User: How does this minibinder sit on its target, an archaeal Archease domain-containing protein?

Target: MVKFPPGGRARGPGGRFRGPEAEPQVQPLIAQLKQDREDSRAEVNECVDQVITELTSKISERIISKNRLMQLTHSEPLSFPTTASLNGIIIDCQLFLTGIDQWAENNGIRVVVEEVAFNDLREKYWINAKLSLKHSNSHPRCSTQNRVFEISFHWGDE

Starting binder: PSADDLMNAILLAFLDIVRGLVRASGNKDFERKFKDIMDEVNEGDKSKSLDLFFEADDLYQEVMAS

Predicted complex (target, then binder):
């Protein structure tokens, strides 16, 4: 196992140390603050991984059911807030899409991801655009900040 | 915070979309199904968020097919 020297952003144990000028009074607190942030990020990563595992387990059940019906494709809508926060850490929806894609690749399933604009959904199923504009420029519960993805799974590529 | 909290946040974001579609449909059966989902959400058991998400997905698919 090779230990790399810290590059510009000191990421080794204890971080980059620049000398003893204020070492005793600064190091214990700063090291604790860094460890707490690392622990929080690790906890968030574990939560993201668990959600991906639970989502893909359920998707797998649906794929198996579709295969029993002699189908070779399955589609799921998936909606995310534009940003989500857990332990103060911003979670990008790309983490979930990447995780689902990796799971599918590991299982020999081809994934196609297509983002569906929220306005396109409103056009298809009619929402009174005049009424929506009249009552909300930034309605919190009907925010255009949510992103919708149509995720298609294919396992019959011949 | 936990994986259930995160899954619940995903569920709530999806339910905002489904609510709008169900209201636009004017279909009373869809409105009743959506209310039943929301009643379970409001009970506050976040361990059910995954199952509720896929119930909401089934309703979404019904609305889109109508």

Advisor: It uses its first and third helices. On the first, Leu6, Met7 and Ile10 cover a hydrophobic target patch including Val51, Leu55, Phe80 and Phe96. On the third, Leu50 and Phe54 meet target Leu55, while Asp57 and Asp58 form salt bridges with target Arg62. All structures and outcomes here are computed, with none tested experimentally.

User: What is the expected outcome of Ile10→Phe + Asp16→His + Phe54→Asp relative to the start?

Advisor: Binding is likely much impaired, and no reliable pose emerges. Phe54 originally lies against target Leu55, Lys58 and Arg62. Aspartate may sacrifice that packing, though the edits cannot be judged separately.

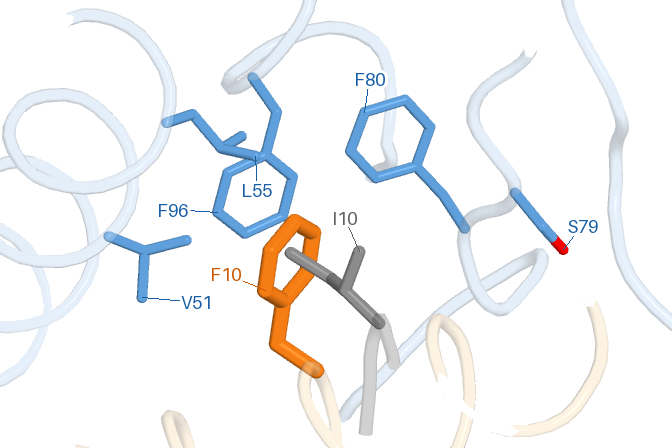
Ile10→Phe near target Val51, Phe80 and Phe96, with the old side chain gray, the new orange and target residues blue. Dashes in these pictures mark polar contacts in a single prediction; the text goes by what most predictions agree on, which may be fewer bonds.

User: Is binding preserved with Ile10→Tyr + Phe14→Trp + Phe54→His?

Advisor: No, predicted binding falls sharply, with no dependable placement. Ile10 normally touches target Phe80 and Phe96, and Phe14 touches target Ser79. Larger rings might crowd both sites, while histidine makes position 54 more polar.

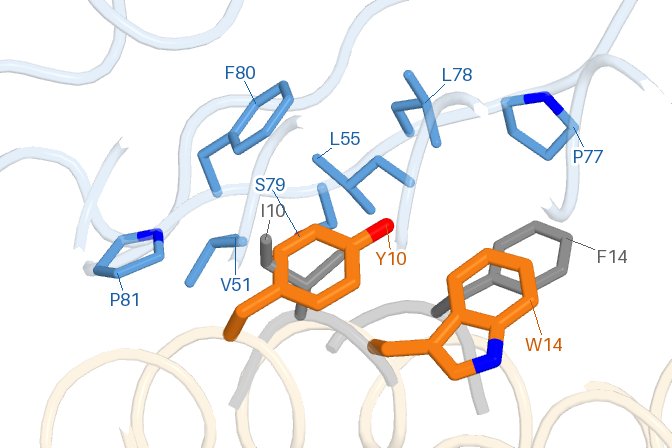
Ile10→Tyr and Phe14→Trp near target Ser79, Phe80 and Pro81.

User: Should Ile10→Gln + Leu50→His keep, gain or lose binding?

Advisor: It is likely to lose a great deal, and its position is uncertain. Both edits put polar groups where hydrocarbon meets the target, at Phe96 and Leu55 respectively. Burying them without hydrogen-bond partners could be costly.

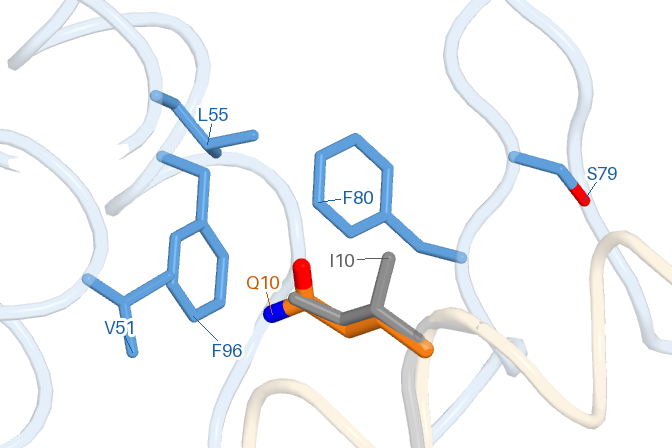
Ile10→Gln near target Phe80 and Phe96, with the variant overlaid on the earlier pose.

User: Would Ser2→Glu + Leu6→Phe bind less well than the start?

Advisor: Yes, far less well in the prediction, with no trustworthy pose. Ser2 only grazes the target, whereas Leu6 nestles among target Val48, Val51, Ile91 and Phe96. An oversized ring there is a plausible, unproven cause.

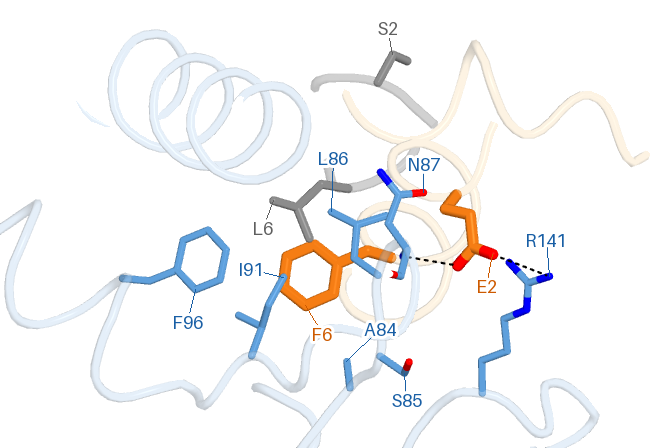
Leu6→Phe and Ser2→Glu near target Leu86, Ile91 and Phe96.

User: Would switching to Phe14→Pro + Phe53→Met improve our design?

Advisor: No, it is a large predicted setback, without a credible pose. The original rings touch target Ser79 and Leu78, respectively. Proline lacks the backbone NH a helix needs, so it may distort the first helix.

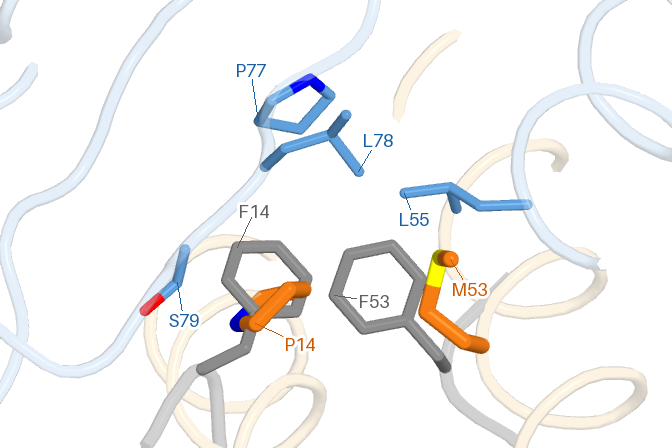
Phe53→Met and Phe14→Pro near target Leu55, Leu78 and Ser79.

User: Tell me what Ser2→Ile + Met7→Tyr + Gln61→Thr does to affinity.

Advisor: It greatly lowers predicted affinity and leaves the placement unresolved. Of the original residues, only Met7 makes substantial contact, with target Val51 and Leu55. A rigid tyrosine ring may fit there less easily than flexible methionine.

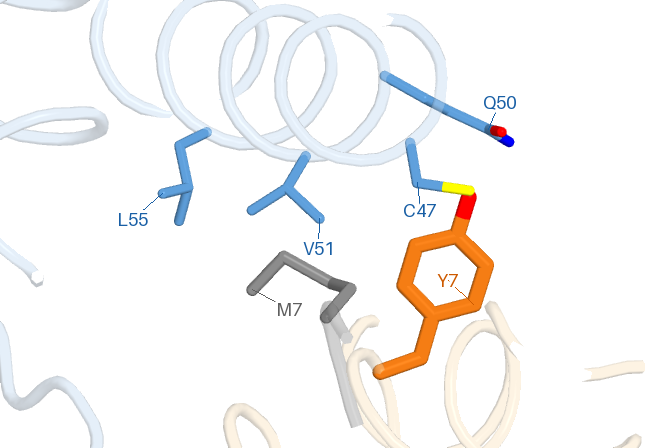
Met7→Tyr near target Val51 and Leu55.

User: Report the expected outcome of Ile10→Phe + Ala24→Leu.

Advisor: Binding is likely much impaired. Phe10 retains target Phe80 and Phe96 and adds Val51 and Pro81, while Leu24 reaches target Tyr125. These added contacts do not explain the loss, though they show that touching more need not mean fitting better.

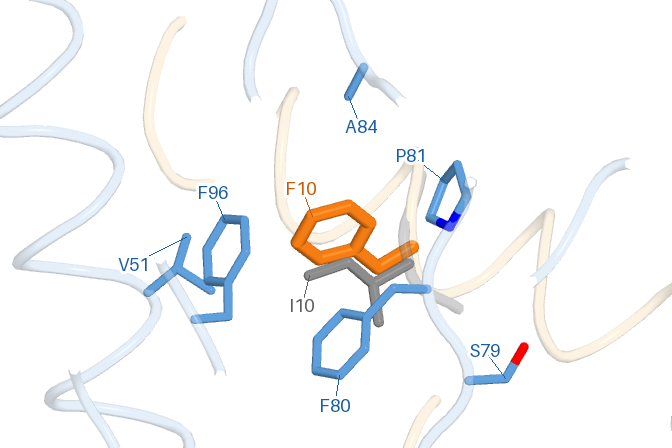
Ile10→Phe near target Val51, Phe80, Pro81 and Phe96.

User: Is binding preserved with Ser2→Thr + Asp5→Glu?

Advisor: Yes, it is essentially preserved in the prediction. Thr2, like serine, just brushes target Cys47 and Leu86, and position 5 goes from no steady contact to grazing Leu86. These conservative edits seem too peripheral to matter, and the start remains the current lead.

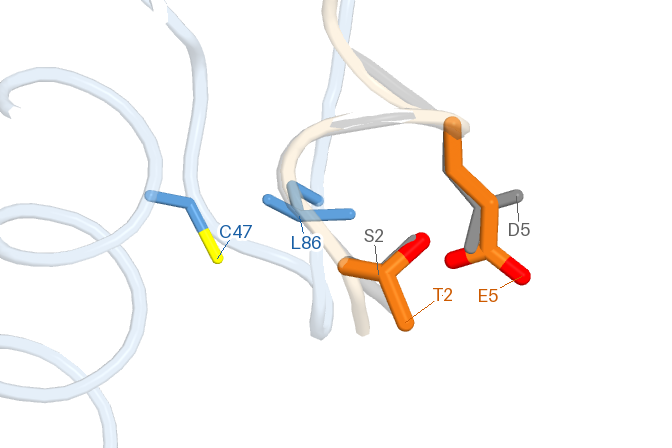
Ser2→Thr and Asp5→Glu near target Cys47 and Leu86.

User: Should Pro1→Ser + Phe53→Met keep, gain or lose binding?

Advisor: It is likely to keep it, without displacing the current lead. Ser1 gives up proline's contacts with target Leu86 and Asn87, and Met53 trades target Leu78 for Leu55. Since methionine is tolerated here, Pro14 becomes the likelier cause of the earlier loss.

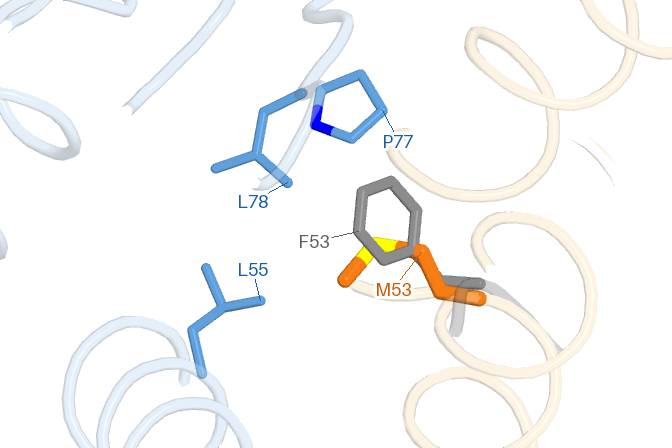
Phe53→Met near target Leu55 and Leu78.

User: Would Ile10→Pro + Asp58→Glu bind less well than the current lead?

Advisor: Yes, it is predicted to bind less well. Pro10 touches target Pro81 instead of Phe80 and Phe96, and Glu58 loses the salt bridge to target Arg62. The binder shifts, breaking Ala13's backbone hydrogen bond to target Asn146. Either edit could be responsible.

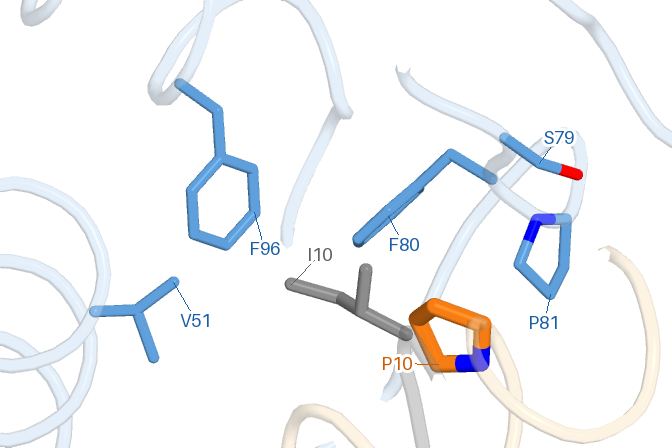
Ile10→Pro near target Phe80, Pro81 and Phe96.

User: Would switching to Leu50→Val + Leu52→Ile improve our design?

Advisor: Yes, it is a predicted improvement and becomes the current lead. Val50 keeps target Glu54 and exchanges Leu55 for Lys58, while position 52 still has no steady contact. Binder Asp51 gains a salt bridge to target Lys58, but that also appears in variants that do not improve, so the cause is uncertain.

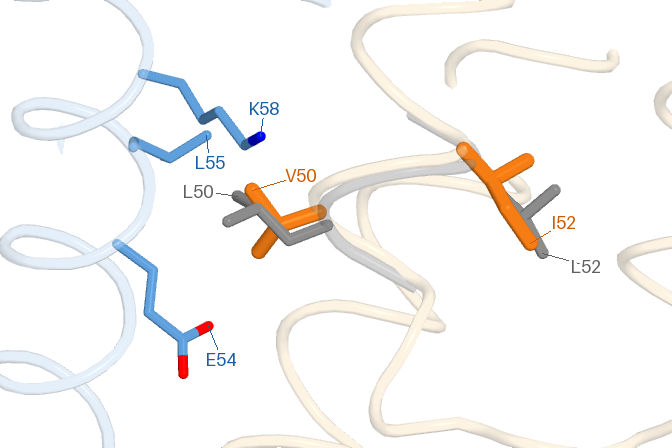
Leu50→Val and Leu52→Ile, with target Glu54, Leu55 and Lys58.

User: Tell me what Met7→Ser + Val50→Gly does to the current lead's affinity.

Advisor: It lowers predicted affinity steeply, leaving no reliable pose. Met7 covers target Val51 and Leu55, and Val50 meets target Glu54 and Lys58. Shrinking both probably strips away packing, and glycine may also loosen the helix.

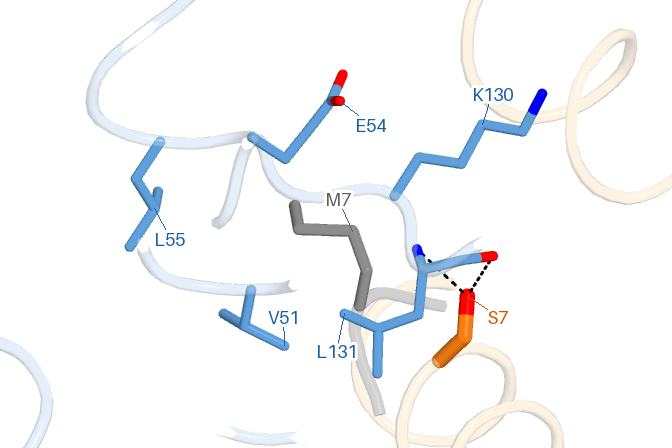
Met7→Ser near target Val51, Glu54 and Leu55.

User: What is the expected outcome of Ala3→Leu + Ala9→Val + Asp16→Glu?

Advisor: Binding is likely much impaired, and the docking is uncertain. Ala3 sits against target Cys47 and Gln50, while Ala9 and Asp16 only skim the target. All three side chains grow, so crowding is possible.

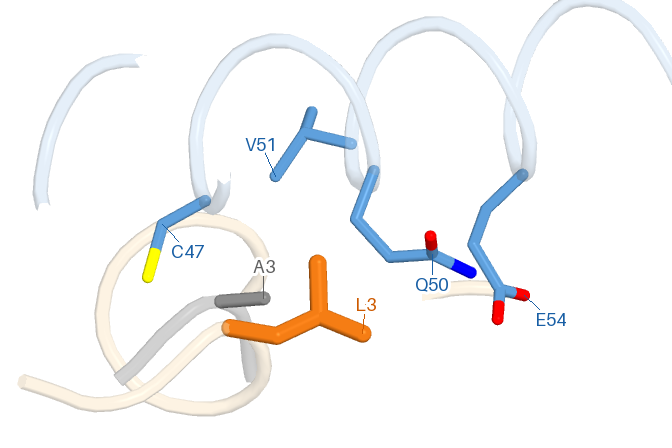
Ala3→Leu near target Cys47 and Gln50.

User: Is binding preserved with Ala24→Lys + Tyr60→Phe + Met64→Ala?

Advisor: It is preserved and greatly improved in the prediction, making this the current lead. Lys24 keeps target Trp126 but leaves Tyr125. Phe60 stays on target Pro77 without tyrosine's hydrogen bond to Glu150. Ala64 still touches target Tyr125, but loses the backbone hydrogen bond to it and the contact with Lys124.

The binder also shifts: Leu6 and Ala9 reach target Pro140, Leu6 leaves target Phe96, and Ile10 trades target Phe80 for Pro81. Trimming positions 60 and 64 may allow a better overall fit, but no single edit can take the credit.

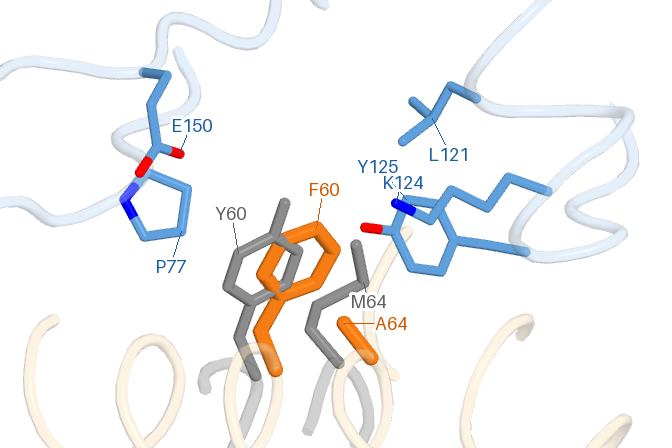
Tyr60→Phe and Met64→Ala near target Pro77, Tyr125 and Glu150.

User: Should Ala9→Tyr + Asp58→Gln + Ala64→Val keep, gain or lose binding?

Advisor: It is likely to lose much of it. Tyr9 meets target Pro81 and Ala84 instead of Pro140, neutral Gln58 cannot form the salt bridge to target Arg62, and Val64 slips off target Tyr125. Leu6 and Ile10 return toward their earlier contacts, suggesting the new fit is undone.

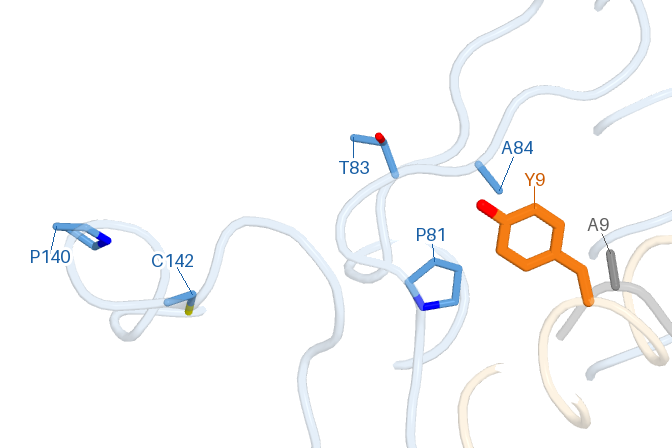
Ala9→Tyr near target Pro81, Ala84 and Pro140.

User: Would Asp16→Glu + Leu21→Gly bind less well than the current lead?

Advisor: Yes, it is expected to bind far less well. In the current lead, Asp16 touches target Leu131 and hydrogen-bonds to the backbone of Ser132, while Leu21 rests on target Tyr125 and Ile127. Neither replacement holds a steady contact, so the loss may reflect either anchor or both.

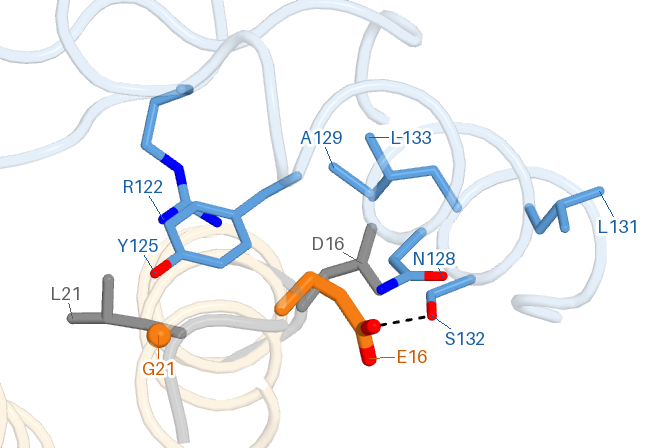
Asp16→Glu and Leu21→Gly near target Tyr125, Leu131 and Ser132.

User: Which design is best overall?

Advisor: The one carrying Ala24→Lys + Leu50→Val + Leu52→Ile + Tyr60→Phe + Met64→Ala, predicted to bind far better than the start, with a confidently modeled interface.

Final binder: PSADDLMNAILLAFLDIVRGLVRKSGNKDFERKFKDIMDEVNEGDKSKSVDIFFEADDLFQEVAAS

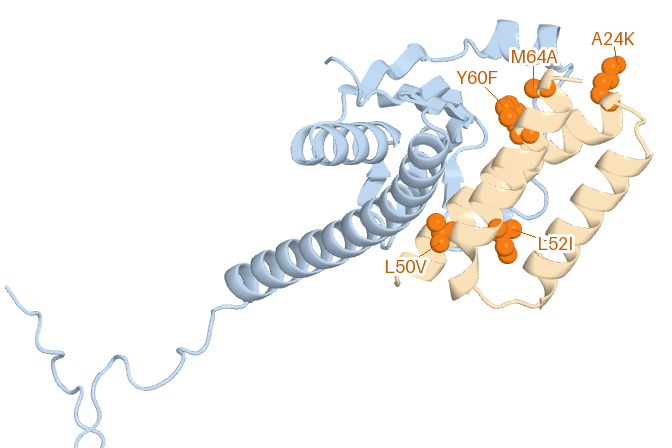
The final complex, with the target pale blue, the binder pale orange and side chains differing from the start as orange spheres.

User: What does this target want from a binder?

Advisor: The predictions favor nonaromatic hydrophobic side chains at binder positions 6, 7 and 10, against target Val51, Leu55 and Phe96. They favor Phe54 along target Leu55 and Arg62, Val50 nearby, and Leu21 on target Tyr125 and Ile127. Aspartates supply polar anchors: 51 to target Lys58, 57 and 58 to target Arg62, and 16 to the target's Ser132 backbone.

The best model has alanine at binder positions 3, 9 and 64, with Lys24 on target Trp126 and Phe60 on target Pro77. Because edits come in groups, these preferences remain inferences. The predictions argue against larger rings at 6, 7 and 10, polar replacements for hydrophobic contacts, proline or glycine within the helices, and losing the Asp58 salt bridge.